The target was trehalose 6-phosphate phosphatase from Actinomycetes.

Target sequence: MAPTTWHPVTEAGGEFADLAAAEPDKVLLALDFDGTLAHLVPDPEDSRMHAGSAAALAQLGDRLGQVAIITGRAVDAVRRLGELEGRPGLGRLVVLGQYGVERWDAATGELREPEVGGAVAAAKRELVELLAELAAAGHPVAGVHLEDKQGRAIGVHTRRAEDPEAALALLDEGVRGIGERHGLHAEPGRLVIELRSSTRSKGDALADLVAEFSPGLVAMVGDDLGDLPAFELLPRLRERGIACCAVVSSSQEQPALTEVADVVCDGPDGVADWLTELARRVS

Starting minibinder sequence: GREALEARLARLQEQQRRLMRQTLTLSAELSAHPGDPGNAEGNRRMPILQEQLASTIRQIQEVRERLAQ

Predicted structure:
């Protein structure tokens, strides 16, 4: 008997695979990438699609009504790191990048992006000056770096600073103030504060997919507080008669995620095993 | 003298600001198109800038210690 790497924690979680098998063409399977389909790694450029998940999605992509990836990463990054083009079964994949600001359809190859405004570029210039002045004042921010997401967002990363948590705390008010002055929204993450031109959440992205595909069943798979808005949409979908499953990849304790979970997976390995079982049931 | 040390400190602090701006701007540029072969020069420049920044920080510390005597 193989070790169990996932388990249902609600009746809905225990029933979802059976319900999906009865109507696979009505299933929307939406998944995060990092911490869900890919292990969290020290260098984000080393992130890779889990082989077991890739194999399961190869089967599910042809059977389910729709498979989608909802990610905070830019579409181009997740397409490259996940090697999404040309994977078996992913010919109908939809990728919603930067929380849905970007969309890529594998079926057509079309990438849809809104035109980039100037607010992020202006904030970037102010962030550079803020950090230069803090460093000159003797604060240990020399290891902080900026991530420009093609002018749609800018991340202030502290992982490489001498004391990453202290640097993040030091920068919080100044970064948020810069964001407010430019009409940008601050989103905290793991040793990062990101300023975005969009207020969209993964909940908004999931809601868009539901409106487009009119599923009878929805599974959302994620691992982090950024996924919480998508999980929080599920009770509302249930009120509309949609069967829902919140699948949580547990790579660290997140009480808010535990509270909303229908299925708990032991990290990306558990997600792969859950996907494999789903693929078996709908085959 | 003291005036010379204060002038040197001011020059080093301006150099620190300049190097900080350069490293942050480059990090944003390198991240905009990850894996782009056009990043090769920038990837070679980054460790040079980081070493120059670290050296400048050390020199500032030395000047401040002398001014504190």
């Amino acid at each position: 008997m193989a070790p169990t790497t996932w388990h249902p924690v609600t009746e809905a979680g225990g029933e979802f695979a059976d319900l999906a098998a009865a109507e696979p063409d009505k299933v929307l399977l939406a998944l995060d990438f990092d911490g869900t389909l890919a292990h969290l790694v020290p260098d984000p450029e080393d992130s890779r699609m889990h082989a077991g998940s890739a194999a399961a999605l190869a089967q599910l992509g042809d059977r389910l009504g729709q498979v989608a990836i909802i990610t905070g990463r830019a579409v181009d990054a997740v397409r490259r790191l996940g090697e999404l083009e040309g994977r078996p079964g992913l010919g109908r994949l939809v990728v919603l990048g930067q929380y849905g600001v970007e969309r890529w359809d594998a079926a057509t190859g079309e990438l849809r992006e809104p035109e980039v405004g100037g607010a992020v570029a202006a904030a970037k210039r102010e962030l550079v000056e803020l950090l230069a002045e803090l460093a000159a004042a003797g604060h240990p921010v020399a290891g902080v770096h900026l991530e420009d997401k093609q002018g749609r967002a800018i991340g202030v990363h502290t992982r490489r600073a001498e004391d990453p948590e202290a640097a993040l705390a030091l920068l919080d008010e100044g970064v948020r103030g810069i964001g407010e002055r430019h009409g940008l929204h601050a989103e905290p993450g793991r040793l990062v504060i990101e300023l975005r031109s969009s207020t969209r959440s993964k909940g908004d992205a999931l809601a868009d997919l539901v409106a487009e595909f009119s599923p009878g069943l929805v599974a959302m798979v994620g691992d982090d507080l950024g996924d919480l808005p998508a999980f929080e949409l599920l009770p509302r979908l249930r009120e509309r008669g949609i069967a829902c499953c919140a699948v949580v990849s547990s790579s660290q304790e997140q009480p808010a995620l535990t509270e909303v979970a229908d299925v708990v997976c032991d990290g990306p390995d558990g997600v792969a095993d859950w996907l494999t079982e789903l693929a078996r049931r709908v085959s | 003298g003291r005036e010379a040390l204060e002038a040197r400190l001011a020059r080093l602090q301006e150099q620190q600001r300049r190097l900080m701006r350069q490293t942050l701007t480059l990090s944003a540029e390198l991240s905009a198109h990850p894996g782009d072969p056009g990043n090769a020069e920038g990837n070679r420049r980054m460790p040079i800038l980081q070493e120059q920044l670290a050296s400048t920080i050390r020199q500032i510390q030395e000047v401040r210690e002398r001014l504190a005597q």

All structures and binding outcomes described here were computed, not measured.

The Met20Leu mutant, altered in binder helix 1, was predicted to bind far worse than the starting design. Met20 had rested against target Leu131, Ala132, Ala135, Val141 and Ala142, whereas leucine reached only Leu131 and Ala142. The salt bridge from binder Arg17 to target Glu133 also disappeared. A shorter, branched side chain probably could not span this hydrophobic patch.

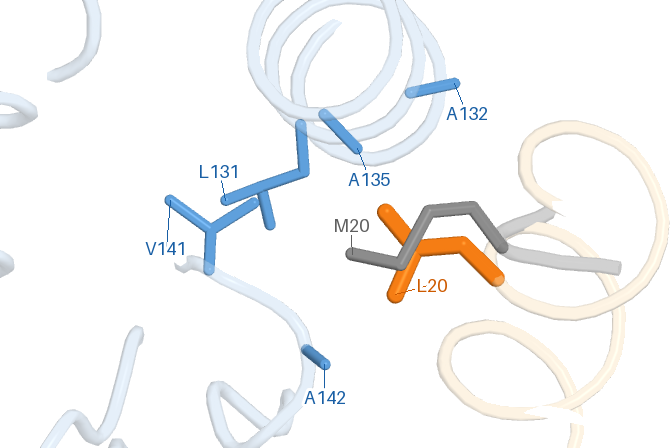
Met20Leu, with the old side chain in gray, the new one in orange and target Leu131, Ala132, Ala135, Val141 and Ala142 in blue. Here and below, any dashes link polar atoms that lie close in one sampled model; the text counts only contacts that most of the models share.

With Met20Phe, the modelled interaction was weaker than in the starting design. The ring covered most of the patch but missed target Ala132. Binder Arg21 gained contacts with target Ala132 and Glu133, while binder Ser27 lost its contact with target His145. Flexible methionine seemed to fit this surface better than a rigid ring.

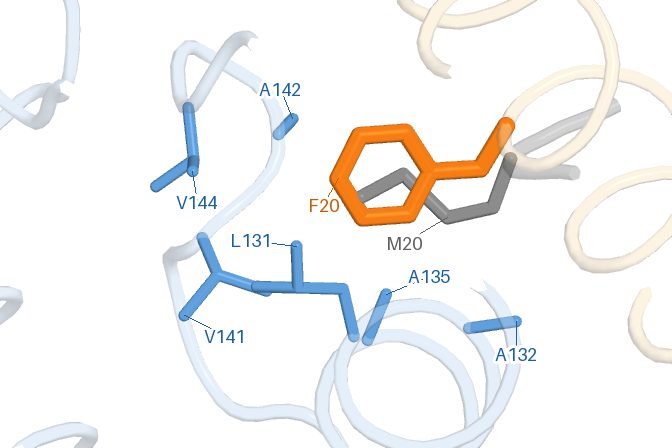
Met20Phe beside target Leu131, Ala132, Ala135, Val141 and Ala142.

Combining Met20Gln and Leu24Ile in helix 1 was expected to reduce affinity sharply, and no reliable complex was obtained. Leu24 had lain against target Val128, Leu131 and Leu146. A polar amide at position 20 or altered branching at 24 could each have disturbed the hydrophobic packing.

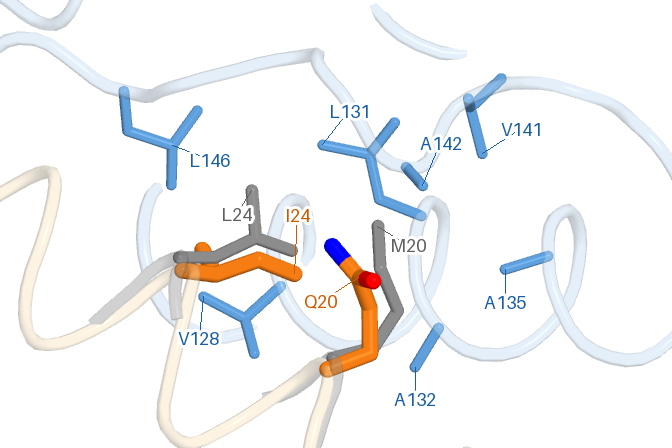
Met20Gln and Leu24Ile overlaid on the earlier pose, near target Val128, Leu131, Ala135 and Leu146.

For Gln16Trp with Ala28Trp, both in helix 1, the predicted effect was strongly negative, and the binder's placement became uncertain. Gln16 had hydrogen-bonded to the backbone of target Ala135, and Ala28 had shared a backbone hydrogen bond with target Leu146. Tryptophan may have been too bulky at either site.

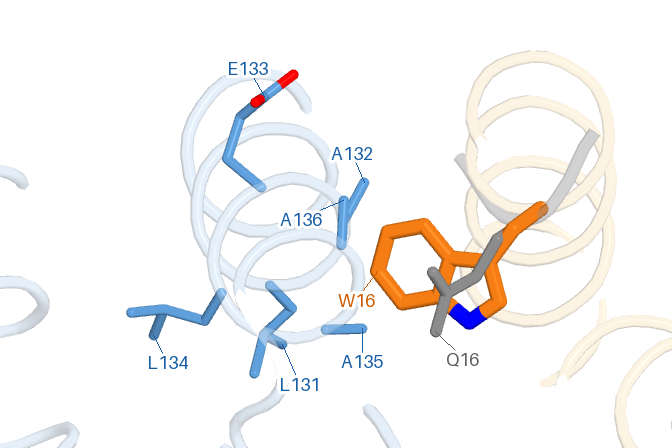
Gln16Trp overlaid on the earlier pose, near target Ala132, Ala135 and Ala136.

Ala28Gly alone was predicted to bind far worse, with no well-defined binding mode. Glycine retains the backbone atoms that bonded to target Leu146, so that contact did not explain the loss. Its flexibility may have destabilized the helix.

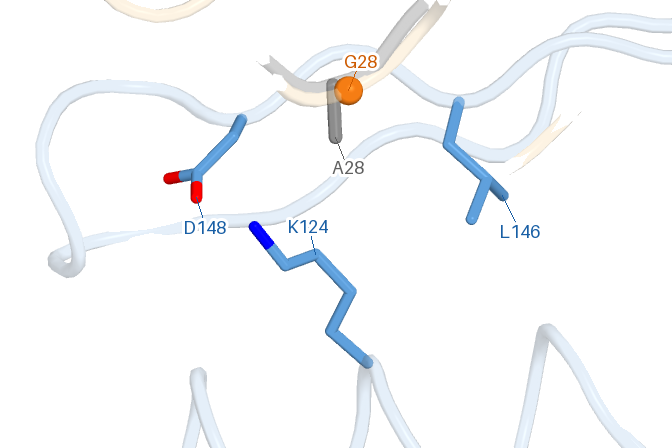
Ala28Gly beside target Lys124, Leu146 and Asp148.

Asn43Glu, in helix 2, was expected to enhance affinity, and this mutant replaced the starting design as the current lead. Neither side chain made a persistent contact with the target, leaving the gain unexplained.

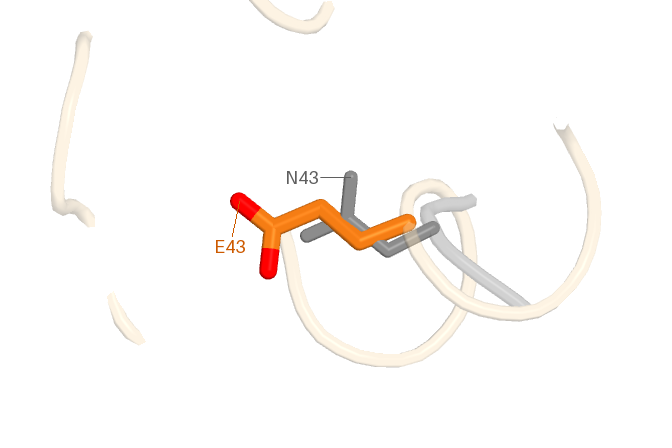
Asn43Glu, with no target residue close enough to be drawn.

Adding Ala32Tyr strengthened the modelled interaction, and the mutation was kept. At the end of helix 1, alanine had only grazed target Asp148 and Gln150, whereas tyrosine packed against both. The larger side chain probably filled a gap at this polar edge of the site.

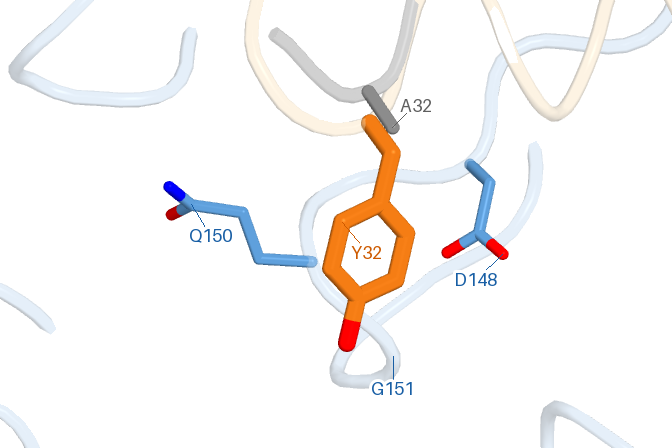
Ala32Tyr beside target Asp148, Gln150 and Gly151.

The Gln16Asp and His33Leu mutant was predicted to bind far worse than the current lead and could not be placed reliably. Gln16 had bonded to the backbone of target Ala135, while His33, in the binder's loop, had brushed target Gln150. Aspartate cannot ordinarily donate a side-chain hydrogen bond, and its charge may have been unfavorable there, but its effect was not separated from that of leucine.

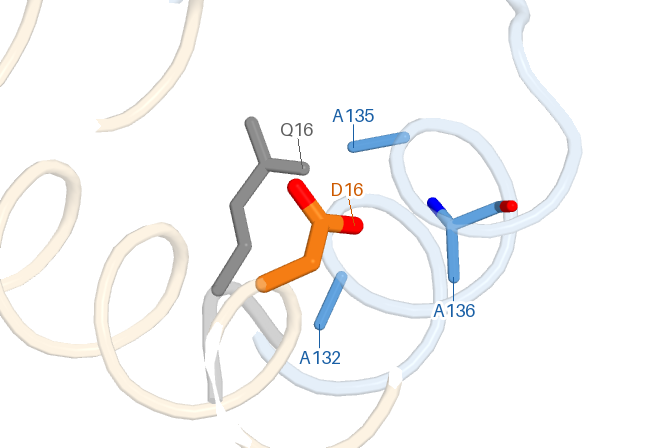
Gln16Asp beside target Ala132, Ala135 and Ala136.

Arg21Met in helix 1, paired with Pro34Ser in the loop, made the modelled interaction much weaker. Arg21 had formed salt bridges with target Glu129 and Glu133, whereas methionine only packed against Val128 and Ala132. Ser34 lightly touched target Glu45 and Arg80, where proline had made no lasting contact. The binder shifted, and its Arg17 and Ser27 lost their packing against target Glu133 and His145, respectively. Lost charge pairing was a plausible cause, although the loop may also have loosened.

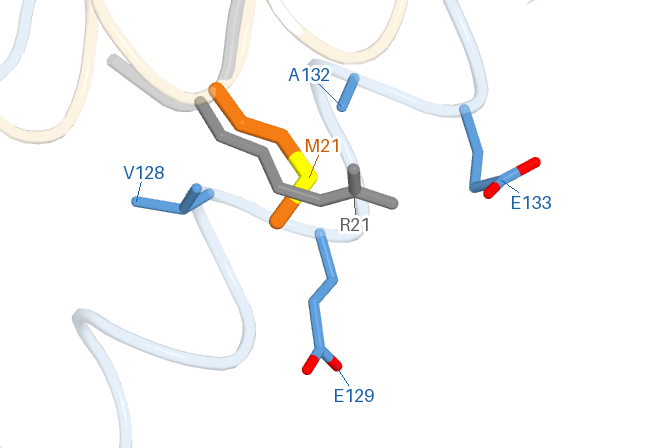
Arg21Met beside target Val128, Glu129, Ala132 and Glu133.

Ser27Lys with Ala28Glu had a large negative predicted effect and gave no dependable bound structure. Both original helix 1 residues had hydrogen-bonded to the backbone of target Leu146, and Ser27 had also contacted target His145. Long, charged side chains may not have fitted so close to this strand.

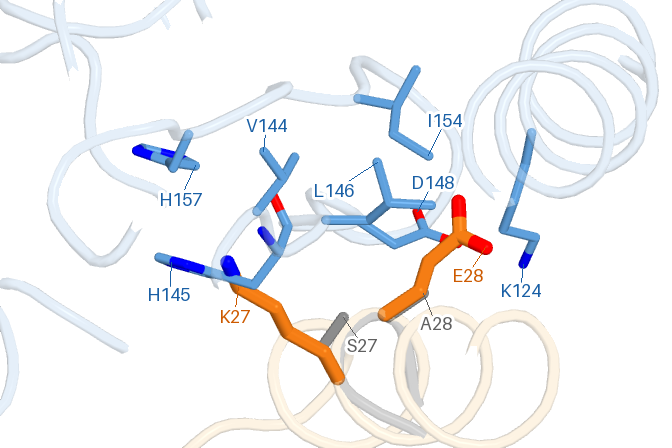
Ser27Lys and Ala28Glu overlaid on the earlier pose, near target Lys124, His145, Leu146 and Asp148.

Arg64Gln, in helix 2, was expected to reduce affinity greatly. Arginine had made only glancing contact with target Ala136 and Gly138, and glutamine made no consistent contact. So small a change in contacts did not account for the size of the loss.

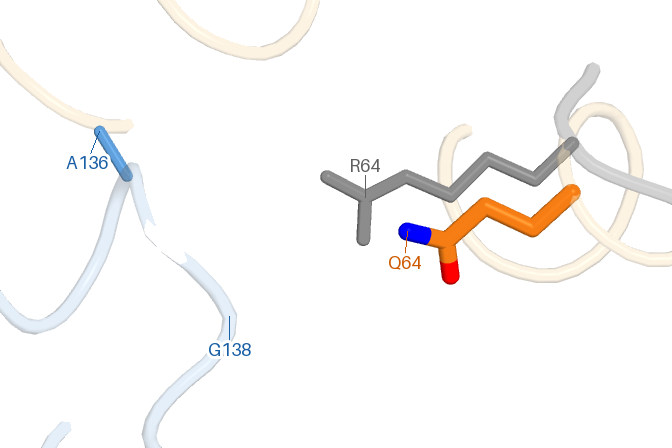
Arg64Gln beside target Ala136 and Gly138.

When Arg21Ala accompanied Arg64Gln, predicted binding was again far worse than for the current lead, and the binder's position was unresolved. Alanine could not replace the salt bridges to target Glu129 and Glu133. Its contribution was unclear, however, because Arg64Gln alone had already been strongly unfavorable.

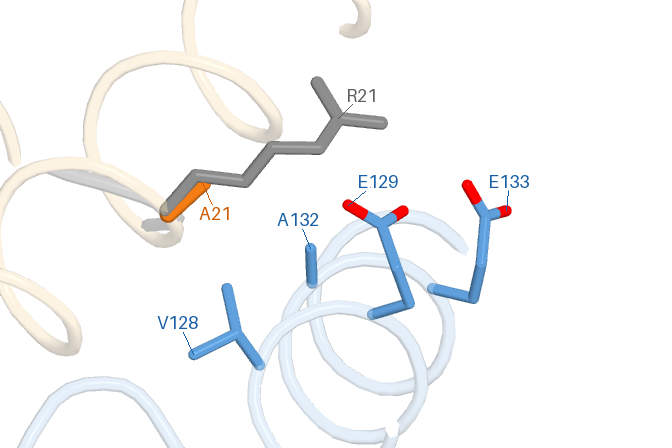
Arg21Ala overlaid on the earlier pose, near target Val128, Glu129, Ala132 and Glu133.

Gln50Glu, in helix 2, left predicted binding essentially unchanged and was not carried forward. Neither residue engaged the target steadily. Binder Met20 lost its contact with target Ala142, at no evident cost.

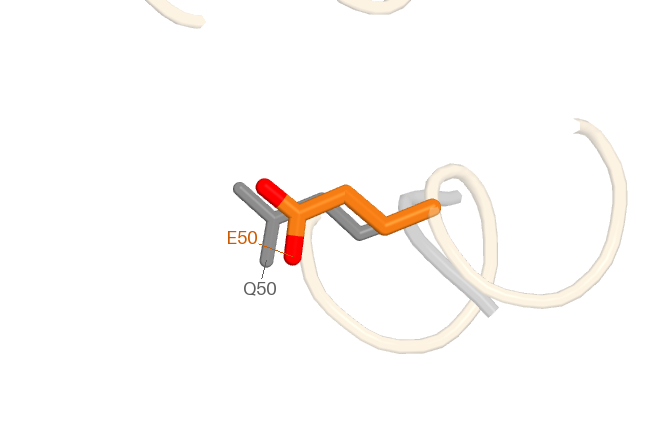
Gln50Glu, with no target residue near enough to be shown.

The Leu24Ala mutation greatly weakened the modelled interaction, and no trustworthy complex emerged. Leucine had reached from binder helix 1 to both the target's helix, at Val128 and Leu131, and its strand, at Leu146. A methyl group probably left this hydrophobic space unfilled.

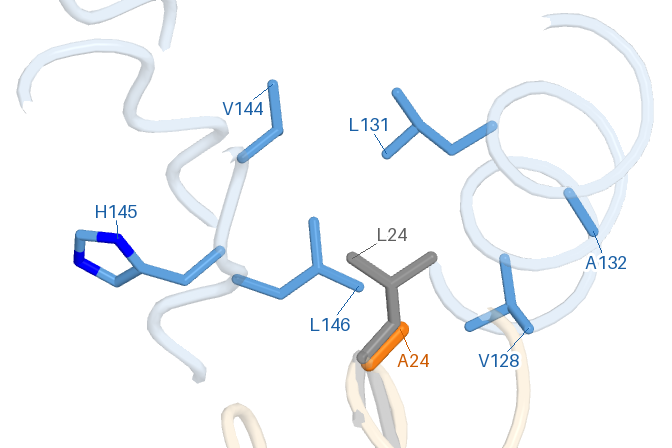
Leu24Ala overlaid on the earlier pose, near target Val128, Leu131 and Leu146.

The Gln16Ala and Ile60Tyr mutant was predicted to bind better, and both mutations were kept. Ala16 still packed against target Ala135 but gave up the hydrogen bond. In helix 2, Tyr60 lay against target Ala137 and Gly138, where isoleucine had made no stable contact. Binder Gln13 and Leu24 gained packing against target Ala136 and His145, respectively, and binder Gln50 bonded to the backbone of target Gly143. Binder Met20 lost its contact with target Ala142, and binder Ala28 its bond to target Leu146. Wider coverage by the aromatic ring may have helped, but neither mutation was tested alone.

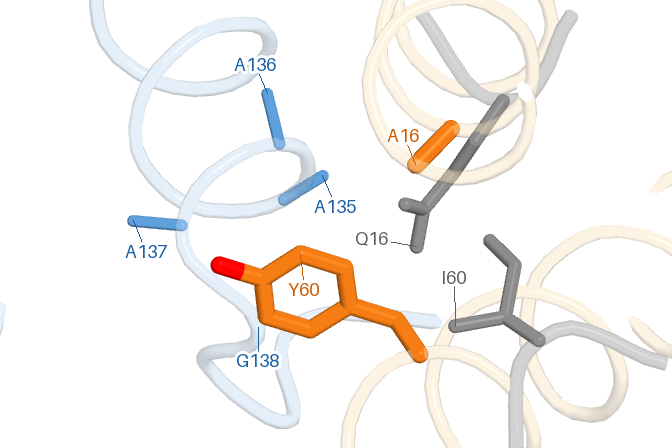
Gln16Ala and Ile60Tyr beside target Ala135, Ala136, Ala137 and Gly138.

The best design overall carried Gln16Ala, Ala32Tyr, Asn43Glu and Ile60Tyr. It had a confidently modelled interface and was predicted to bind far better than the starting design.

Final sequence: GREALEARLARLQEQARRLMRQTLTLSAELSYHPGDPGNAEGERRMPILQEQLASTIRQYQEVRERLAQ

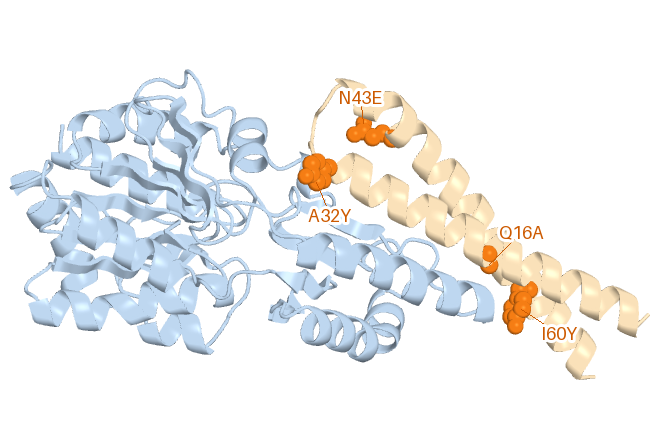
The final complex, with the target in pale blue, the binder in pale orange and the mutated side chains as orange spheres.

Against this target, the predictions favored an interface carried by binder helix 1, with flexible, hydrophobic Met20 and aliphatic Leu24 covering the patch around target Leu131. Positively charged binder Arg17 and Arg21 paired with target Glu133 and Glu129, while the binder's small Ser27, Ala28 and Ser31 lay along the target strand from His145 to Asp148. At the binder's periphery, the predictions favored tyrosine at 32 and tyrosine at 60 together with alanine at 16, as well as glutamate at 43 and arginine at 64 for less clear reasons. They disfavored leucine or phenylalanine at 20, truncation at 24, glycine at 28 and glutamine at 64. On the evidence of paired mutations only, they also argued against bulky or charged replacements at 16, 27 and 28, and against removing the positive charge at 21.